# Reading a minibinder's interface with an ArsR regulator

The starting design is an 87-residue helical minibinder that lays its second and third helices against an ArsR family transcriptional regulator from Actinoplanes xinjiangensis.

Target: MPELDTAFAALGDPVRRALVTRLSRGDATVGELAEPFGLTQQAISHHIGVLRRSGLIEQRREGTRRPCRLRVDRLSQLGTWIDEQRQAWDDRLDTLDRHLTDGETPR

Starting design: SEEEEEEIEKEIEEVVEEMEDLVKDLEEIVEAGGEDAEKKIILVLINFHFAFIRLIEIAYRAPRKLGREALAELKRLKDEVEEILAA

Folding the sequences together gives this model.
């Protein structure tokens, strides 16, 4: 799933996840995002570029502004993906449990 | 080393705290409901998943005692998430 891989690679960064969460509450320009995140506009613009190229957000010019917004049409894909991850959580815990049990000897 | 074990313990505490905050957020979103709830739930679950994976990764490299503590926290927090979603 190249498209899903790209989107979730973008969400591996905690700053980008926070940006997406903020945009889920409403559109914002790069300038409006910079101060609350404690980052320069250049740093925010870089993260926005990654999110835009991954298809998670879009920017449109509105007069002199270029607000960022979350792409609602991508939410169903994200929902399907997270449901799949949830279904795998128990298997991941079982694997970790076996690792911890196998390592009961020193080492 | 003792220094490495201290750092790992701090990492575990930080991730667990993040996951606990996310569980609280999830609970509030589900209780509030509304048309935007599904979007907010998806985003909270994605954040929880990445924290979940990070805590697993820390547990793999932790001393066995700390790894077992992390595993216990992972099971507890996963169960809390699933209980909220089942409600």
């Amino acid at each position: 799933m190249p498209e899903l891989d790209t989107a979730f690679a973008a969400l591996g960064d905690p700053v980008r996840r926070a940006l997406v969460t903020r945009l889920s509450r409403g559109d914002a320009t790069v300038g409006e995002l910079a101060e609350p995140f404690g980052l320069t506009q250049q740093a925010i613009s870089h993260h926005i570029g990654v999110l835009r190229r991954s298809g998670l957000i879009e920017q449109r010019r509105e007069g002199t502004r270029r607000p960022c917004r979350l792409r609602v049409d991508r939410l169903s894909q994200l929902g399907t993906w997270i449901d799949e991850q949830r279904q795998a959580w128990d298997d991941r815990l079982d694997t970790l449990d076996r690792h911890l049990t196998d390592g009961e000897t020193p080492r | 080393s003792e220094e490495e074990e201290e750092e790992i313990e701090k990492e575990i505490e930080e991730v667990v705290e993040e996951m606990e905050d996310l569980v609280k957020d999830l609970e509030e979103i589900v209780e509030a409901g509304g048309e935007d709830a599904e979007k907010k739930i998806i985003l909270v679950l994605i954040n929880f998943h990445f924290a979940f994976i990070r805590l697993i990764e820390i547990a793999y490299r932790a001393p066995r005692k700390l790894g077992r503590e992390a595993l216990a926290e992972l099971k507890r927090l996963k169960d809390e998430v699933e209980e909220i979603l089942a409600a």

Binder helix 2 runs from the target's Arg17 and Ser24, past Leu78 and Ile82, to Trp89 and Leu96. Helix 3 returns alongside, meeting target leucines and forming salt bridges with Arg86, Asp90, Asp97 and Glu104.

All structures here are computer models, and the binding outcomes are predicted from them, not measured. Each mutant is built from, and compared with, the best design so far, called the working design. Replacements are always in the binder, and the residues they contact are the target's.

## 1. V81T and L85M

What happens when V81T and L85M alter the end of helix 3?

Result: Predicted binding is essentially unchanged, so the starting design stays. Thr81, similar to valine in shape, still touches Trp89, and Met85 takes over leucine's contact with Arg86.

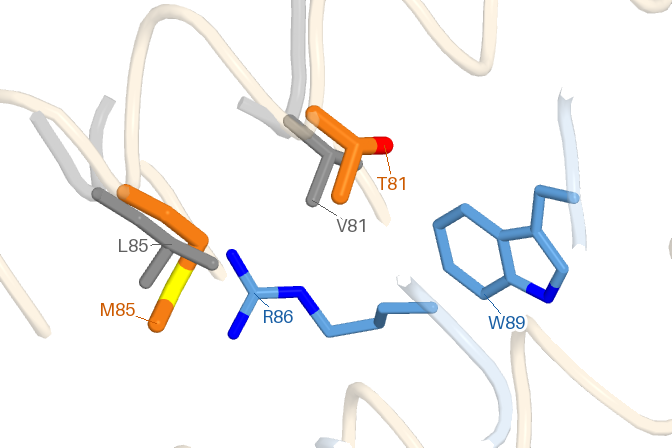
V81T and L85M beside target Arg86 and Trp89, with old side chains gray, new ones orange and target residues blue. Only one of the repeated predictions is pictured each time, with dashes for its possible hydrogen bonds; the text counts only contacts that most of the models share.

## 2. K40Q and L43M

How do K40Q and L43M, early in helix 2, fare?

Result: The mutant is predicted to bind better and becomes the working design. Lys40 has no steady partner, whereas Gln40 lies against Ser24 and Arg25. Leu43 reaches only Val20, while the longer Met43 adds Thr21 and Ser24. Wider coverage of this patch probably helps, though the credit cannot be divided.

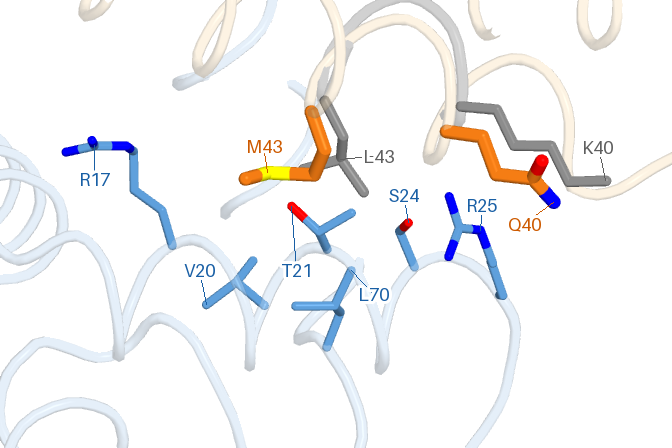
L43M and K40Q with target Val20, Thr21, Ser24 and Arg25.

## 3. I46L and F52G

What follows if I46L shifts a branch and F52G removes a side chain?

Result: The predicted effect is negative, and both are dropped. Leu46 keeps Trp81 but loses Leu78 and Ile82. Gly52 only grazes Trp89, where phenylalanine also covers Arg92 and Leu93. Other binder residues move onto Trp89, apparently without making up for the lost packing.

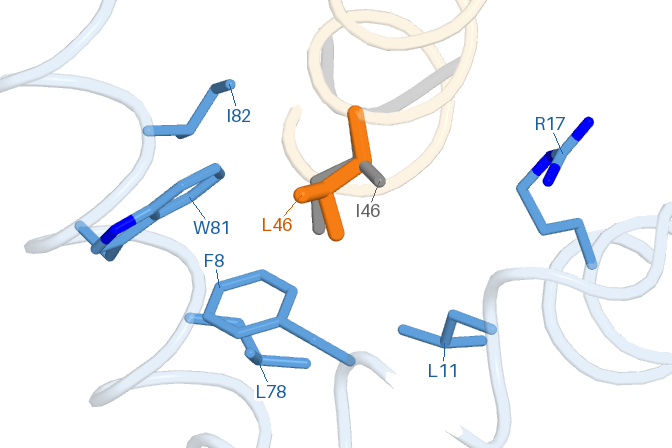
I46L among target Leu78, Trp81 and Ile82.

## 4. F50E, F52Q and R68E

What do the polar replacements F50E, F52Q and R68E do together?

Result: They are predicted to be harmless, but bring no gain and are not kept. Glu50 retains Arg17 while losing Leu11 and Gly12, and Gln52 holds only Trp89. Glu68 gives up arginine's salt bridges to Asp97 and Glu104. The contacts do not explain why such losses cost so little.

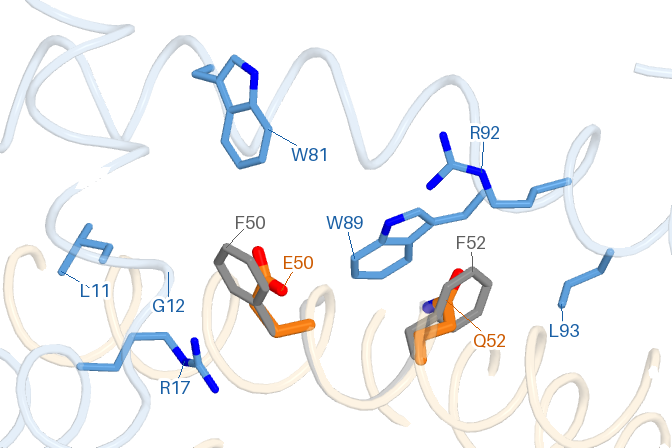
F50E and F52Q with target Leu11, Arg17, Trp89 and Leu93.

## 5. I42R, I53Y and R68K

Does the combination of I42R, I53Y and R68K matter?

Result: Predicted binding is about the same, and the working design stands. Arg42 loses Leu78 but hydrogen-bonds to the backbone of Leu75, perhaps a fair exchange. Tyr53 meets Arg92 as isoleucine does, and Lys68 keeps the Glu104 salt bridge while losing the one to Asp97.

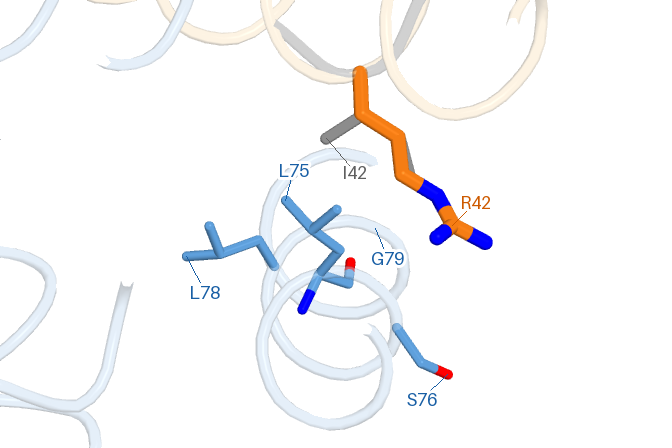
I42R near target Leu75, Leu78 and Gly79.

## 6. F48Y, F50Y and R68Y

What comes of introducing tyrosines through F48Y, F50Y and R68Y?

Result: The predicted effect is neutral, and none is adopted. Tyr48 stays against Trp89, and Tyr50 keeps Gly12 and Arg17 but leaves Leu11. Tyr68 preserves the Leu100 contact and a hydrogen bond to Thr101, again suggesting that this position's salt bridges are dispensable.

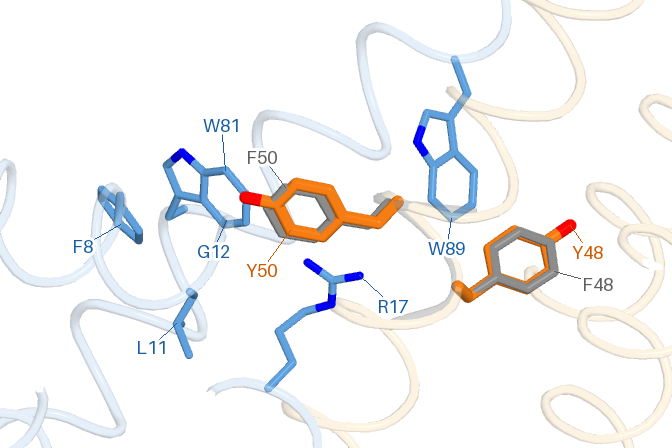
F50Y and F48Y with target Leu11, Gly12, Arg17 and Trp89.

## 7. H49K, R64I and L71V

How does the binder respond to H49K, R64I and L71V?

Result: It is predicted to bind far worse, and the mutant is discarded. Lys49 lacks histidine's hydrogen bond to Trp89, and Ile64 loses arginine's bonds to the backbone of Leu100 and Gly103. The shorter Val71 keeps Leu96 but no longer reaches Leu93, Asp97 or Leu100. Any of these losses could contribute.

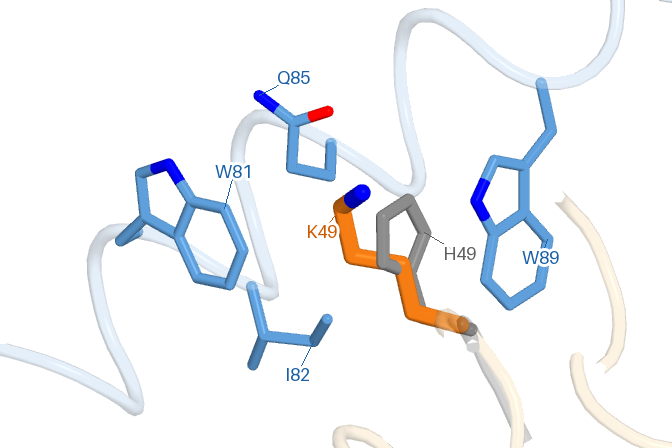
H49K beside target Trp81, Ile82, Gln85 and Trp89.

## 8. L45Q, I56L and L85K

Where do L45Q, I56L and L85K leave the design?

Result: Predicted binding holds level, so nothing is carried forward. Gln45 still meets Ile82, and Leu56 trades Leu93 for Leu96. Lys85 brings a positive charge close to Arg86, normally unfavorable, yet the combination tolerates it.

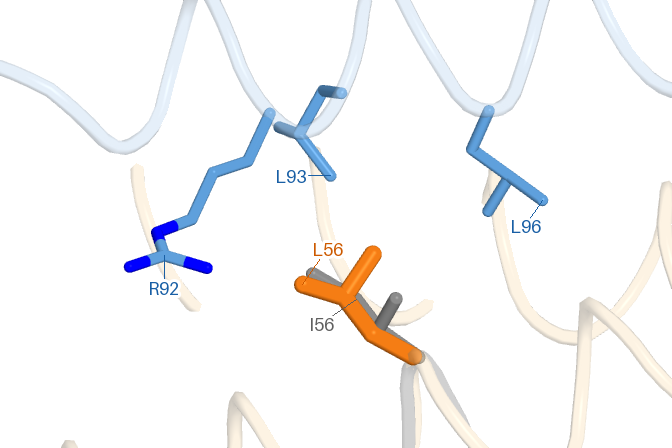
I56L with target Arg92, Leu93 and Leu96.

## 9. E6A, E9L and H49Q

What if E6A and E9L in helix 1 accompany H49Q in helix 2?

Result: Predicted binding is improved, and all three enter the working design. Gln49 keeps histidine's contacts, including the hydrogen bond to Trp89, and adds a bond to Gln85. An amide, which both donates and accepts hydrogen bonds, plausibly suits this spot. Binder Arg64 also gains a salt bridge to Glu104. Positions 6 and 9 have no steady target contact before or after, but may help indirectly.

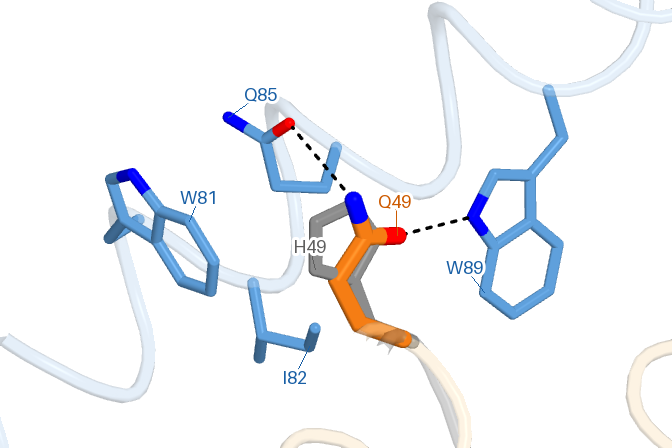
H49Q beside target Trp81, Ile82, Gln85 and Trp89.

## 10. M43F, F50K and K75Q

How do M43F, F50K and K75Q play out?

Result: The predicted effect is strongly negative, and they are rejected. Phe43 keeps Val20 but exchanges Thr21 and Ser24 for Leu11 and Leu75. Lys50 loses Leu11 and Arg17, and Gln75 forfeits the Asp97 salt bridge. Since glutamate and tyrosine are tolerated at 50, any harm from lysine may reflect repulsion by Arg17 more than the missing ring.

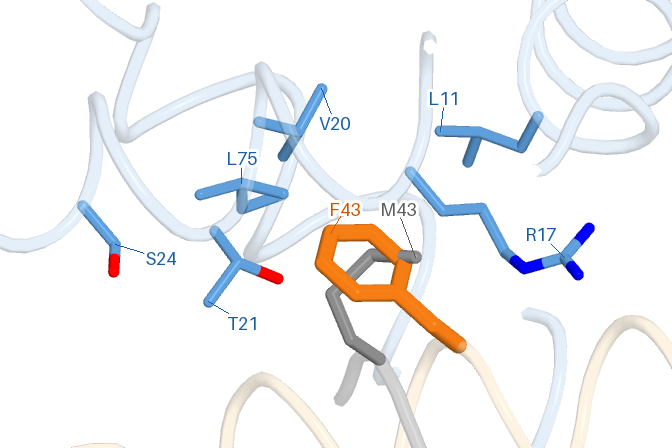
M43F among target Leu11, Val20, Thr21, Ser24 and Leu75.

## 11. I46Y and A59I

What do the larger side chains of I46Y and A59I bring?

Result: Predicted binding is unchanged, and neither is retained. Tyr46 adds Phe8, Leu11, Arg17 and Trp81 to isoleucine's partners, while Ile59 reaches Leu100 as well as Leu96. However, hydrogen bonds from binder Asn47 to Arg17 and binder Gln49 to Gln85 disappear, possibly cancelling the extra packing.

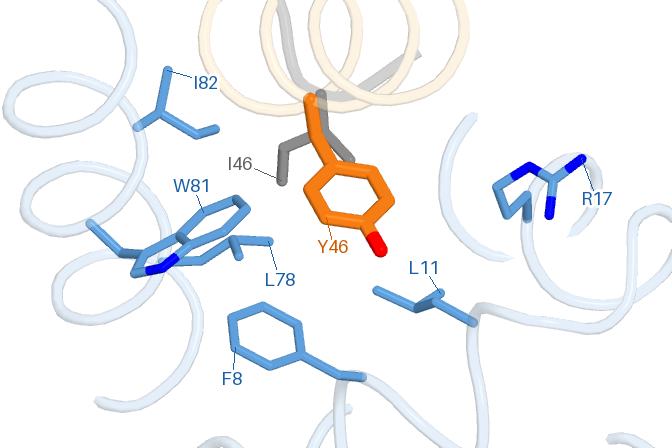
I46Y among target Phe8, Leu11, Arg17, Leu78, Trp81 and Ile82.

## 12. K39E and N47R

What happens when K39E reverses a charge and N47R adds one?

Result: The pair is predicted to be very harmful and is set aside. Glu39 keeps Leu75 but loses Ser24, and binder Gln40 leaves Ser24 and Arg25. Asn47 hydrogen-bonds to Arg17 and Thr21, which Arg47 merely brushes. A long, positive side chain probably fits poorly beside Arg17.

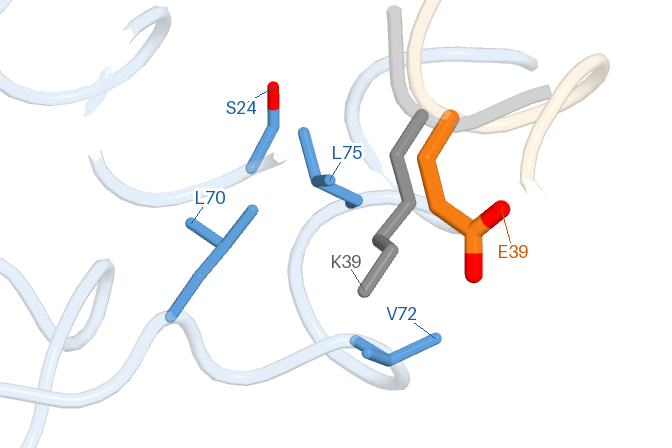
K39E near target Ser24 and Leu75.

## 13. K39I, Q49H and K78R

How does restoring histidine with Q49H fare alongside K39I and K78R?

Result: Predicted binding is reduced, so the working design stays. Ile39 and Arg78 keep the partners of the lysines they replace. His49 loses Trp81 and the hydrogen bond to Gln85, while binder Gln40 and Met43 both lose Ser24. This fits a preference for glutamine at 49 without isolating it.

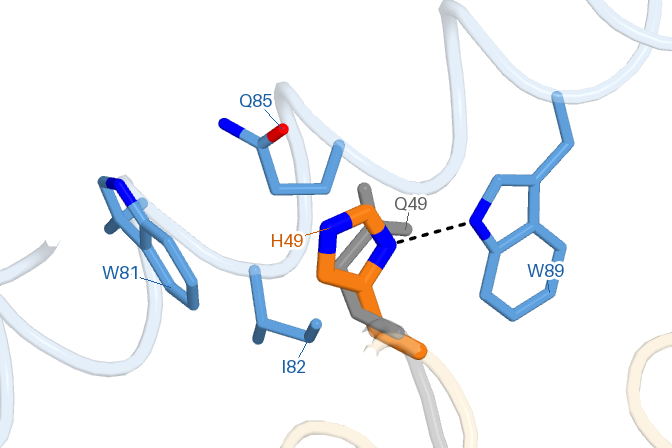
Q49H beside target Trp81, Ile82, Gln85 and Trp89.

## 14. K39Q and I53M

Do K39Q and I53M shift the balance?

Result: They are predicted to be harmless, though not helpful enough to keep. Gln39 holds Ser24 and Leu75 and adds a hydrogen bond to the Ser24 backbone, suggesting that a positive charge is optional here. Met53 preserves the Arg92 contact.

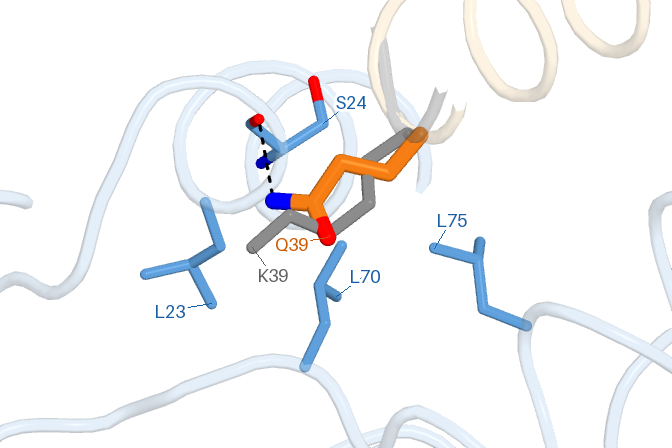
K39Q near target Ser24 and Leu75.

## 15. L74W and V81I

What does added bulk from L74W and V81I do to helix 3?

Result: The mutant is predicted to bind much worse and goes no further. Trp74 extends beyond leucine's partner, Leu93, to Arg92 and Leu96, but binder Phe52 loses Leu93 and binder Ile53 loses Arg92. Ile81 scarcely meets Trp89. The larger side chains may be crowding their neighbors out of place.

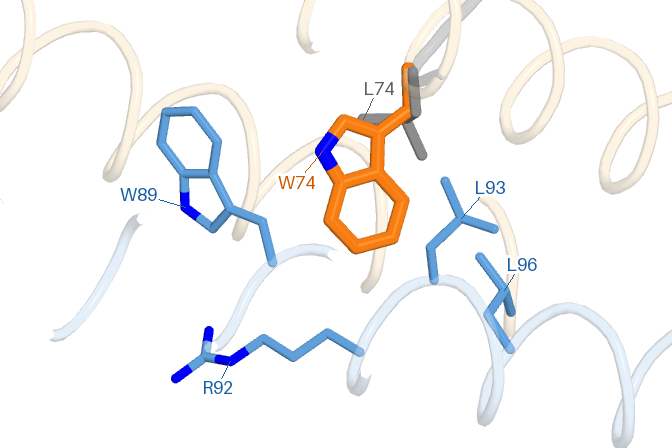
L74W with target Trp89, Arg92, Leu93 and Leu96.

## 16. I42H and M43K

What is the effect of the adjacent replacements I42H and M43K?

Result: Predicted binding is sharply reduced, and both are abandoned. His42 trades Leu78 for Ile82. Lys43 hydrogen-bonds to Ser24 but leaves Val20 and Thr21, and binder Lys39 and Gln40 lose Ser24. Since Arg42 leaves Leu78 without apparent cost, disruption around position 43 seems the likelier cause.

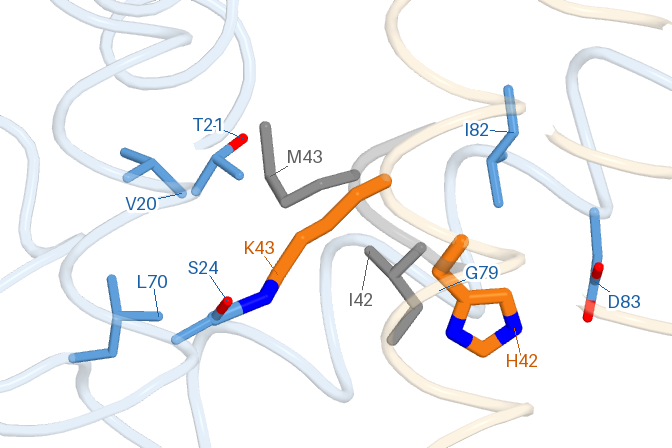
M43K and I42H with target Val20, Thr21, Ser24, Gly79 and Ile82.

## 17. I42L and Y60E

How do I42L and Y60E compare with the working design?

Result: The predicted effect is negligible, and neither is taken up. Leu42 stays on Leu78, exchanging Gly79 for the hydrophobic Leu75 and Ile82. Glu60 loses Leu96 but still hydrogen-bonds to His99 through its own backbone, which needs no particular side chain.

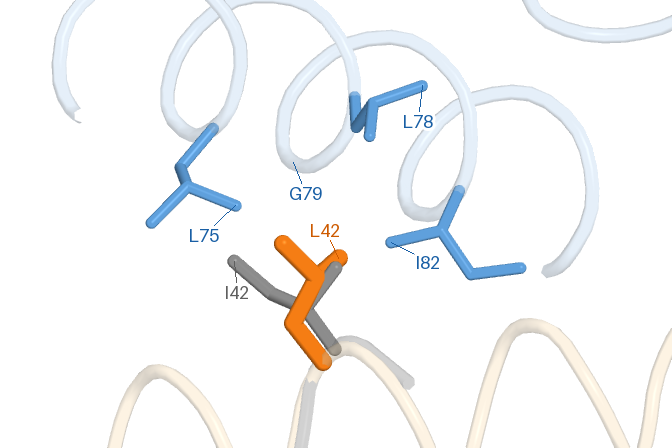
I42L among target Leu75, Leu78, Gly79 and Ile82.

## 18. F52M and K78W

What if F52M removes an aromatic ring while K78W adds one?

Result: The binder is predicted to bind far worse, so this pair is dropped. Met52 touches only Trp89, as the tolerated Gln52 does. Trp78 lies against Arg86 and Trp89 but cannot form lysine's salt bridge to Asp90, and binder Phe48 loses Trp89. Bulk and lost charge at 78 are therefore the stronger suspects.

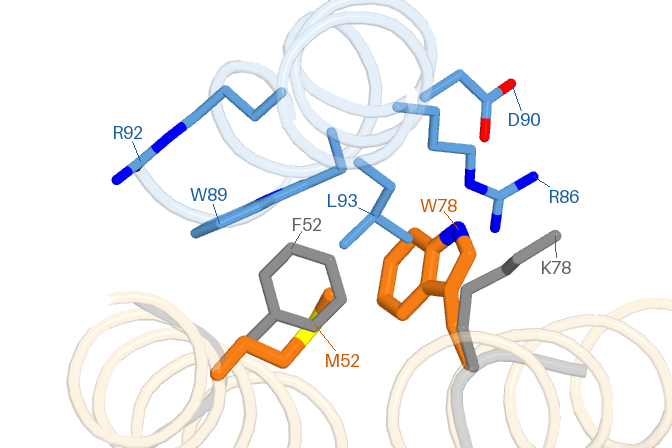
K78W and F52M with target Arg86, Trp89, Asp90, Arg92 and Leu93.

## 19. D36T, Q40N and I53E

What do D36T, Q40N and I53E do along helix 2?

Result: The predicted effect is negative, and they are not kept. Position 36 remains marginal to the interface. Asn40 gains a hydrogen bond to Ser24 and Glu53 a salt bridge to Arg92, but binder Phe52 loses Arg92 and binder Gln49 its bond to Gln85. The new polar pairings may not repay those losses.

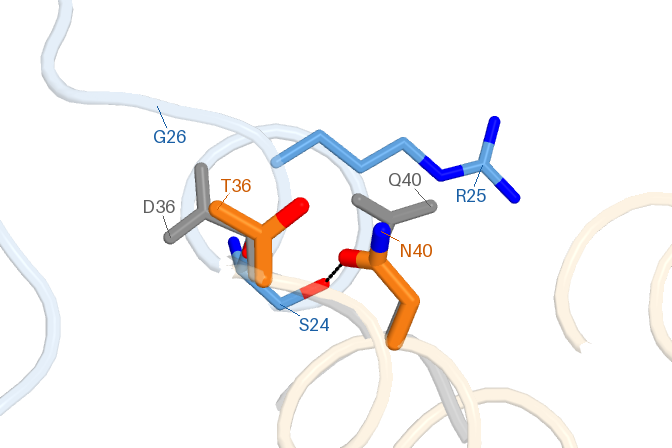
Q40N and D36T near target Ser24 and Arg25.

## What this target wants from a binder

The best design is mutant 9, carrying E6A, E9L, K40Q, L43M and H49Q. It is predicted to bind better than the start, with a confidently modelled interface.

Final design: SEEEEAEILKEIEEVVEEMEDLVKDLEEIVEAGGEDAEKQIIMVLINFQFAFIRLIEIAYRAPRKLGREALAELKRLKDEVEEILAA

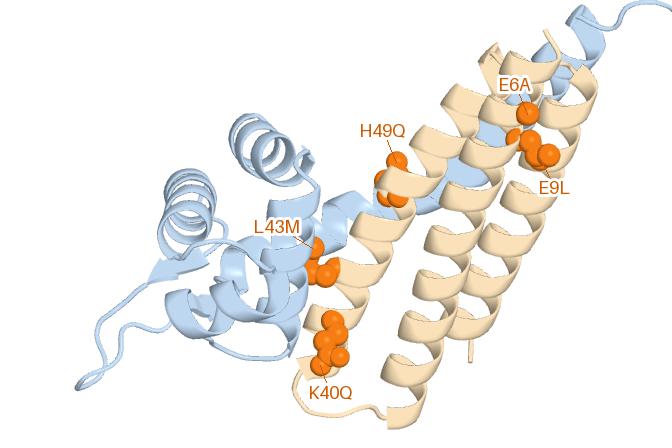
The final complex, with the target pale blue, the binder pale orange and side chains that differ from the start as orange spheres.

Every mutant combines replacements, so preferences at single positions are inferences. On binder helix 2, the predictions favor glutamine at 40 and flexible, nonpolar methionine at 43, covering the target patch from Val20 to Arg25. They also favor amides at 47 and 49: asparagine bonding to target Arg17 and Thr21, and glutamine to target Gln85 and Trp89. Isoleucine or tyrosine at 46 suits target Leu78 and Ile82.

On helix 3, they favor leucines at 71 and 74 against the target's leucine-rich stretch, with positive side chains at 75 and 78 facing target Asp97 and Asp90. Binder positions 42, 68 and 85 accept quite varied chemistry.

The largest predicted losses suggest avoiding positive charge at binder positions 43, 47, 49 and 50, glutamate at 39, phenylalanine at 43, a shorter residue at 71, and tryptophan at 74 or 78. Above all, the predictions favor new contacts that leave the neighboring ones in place.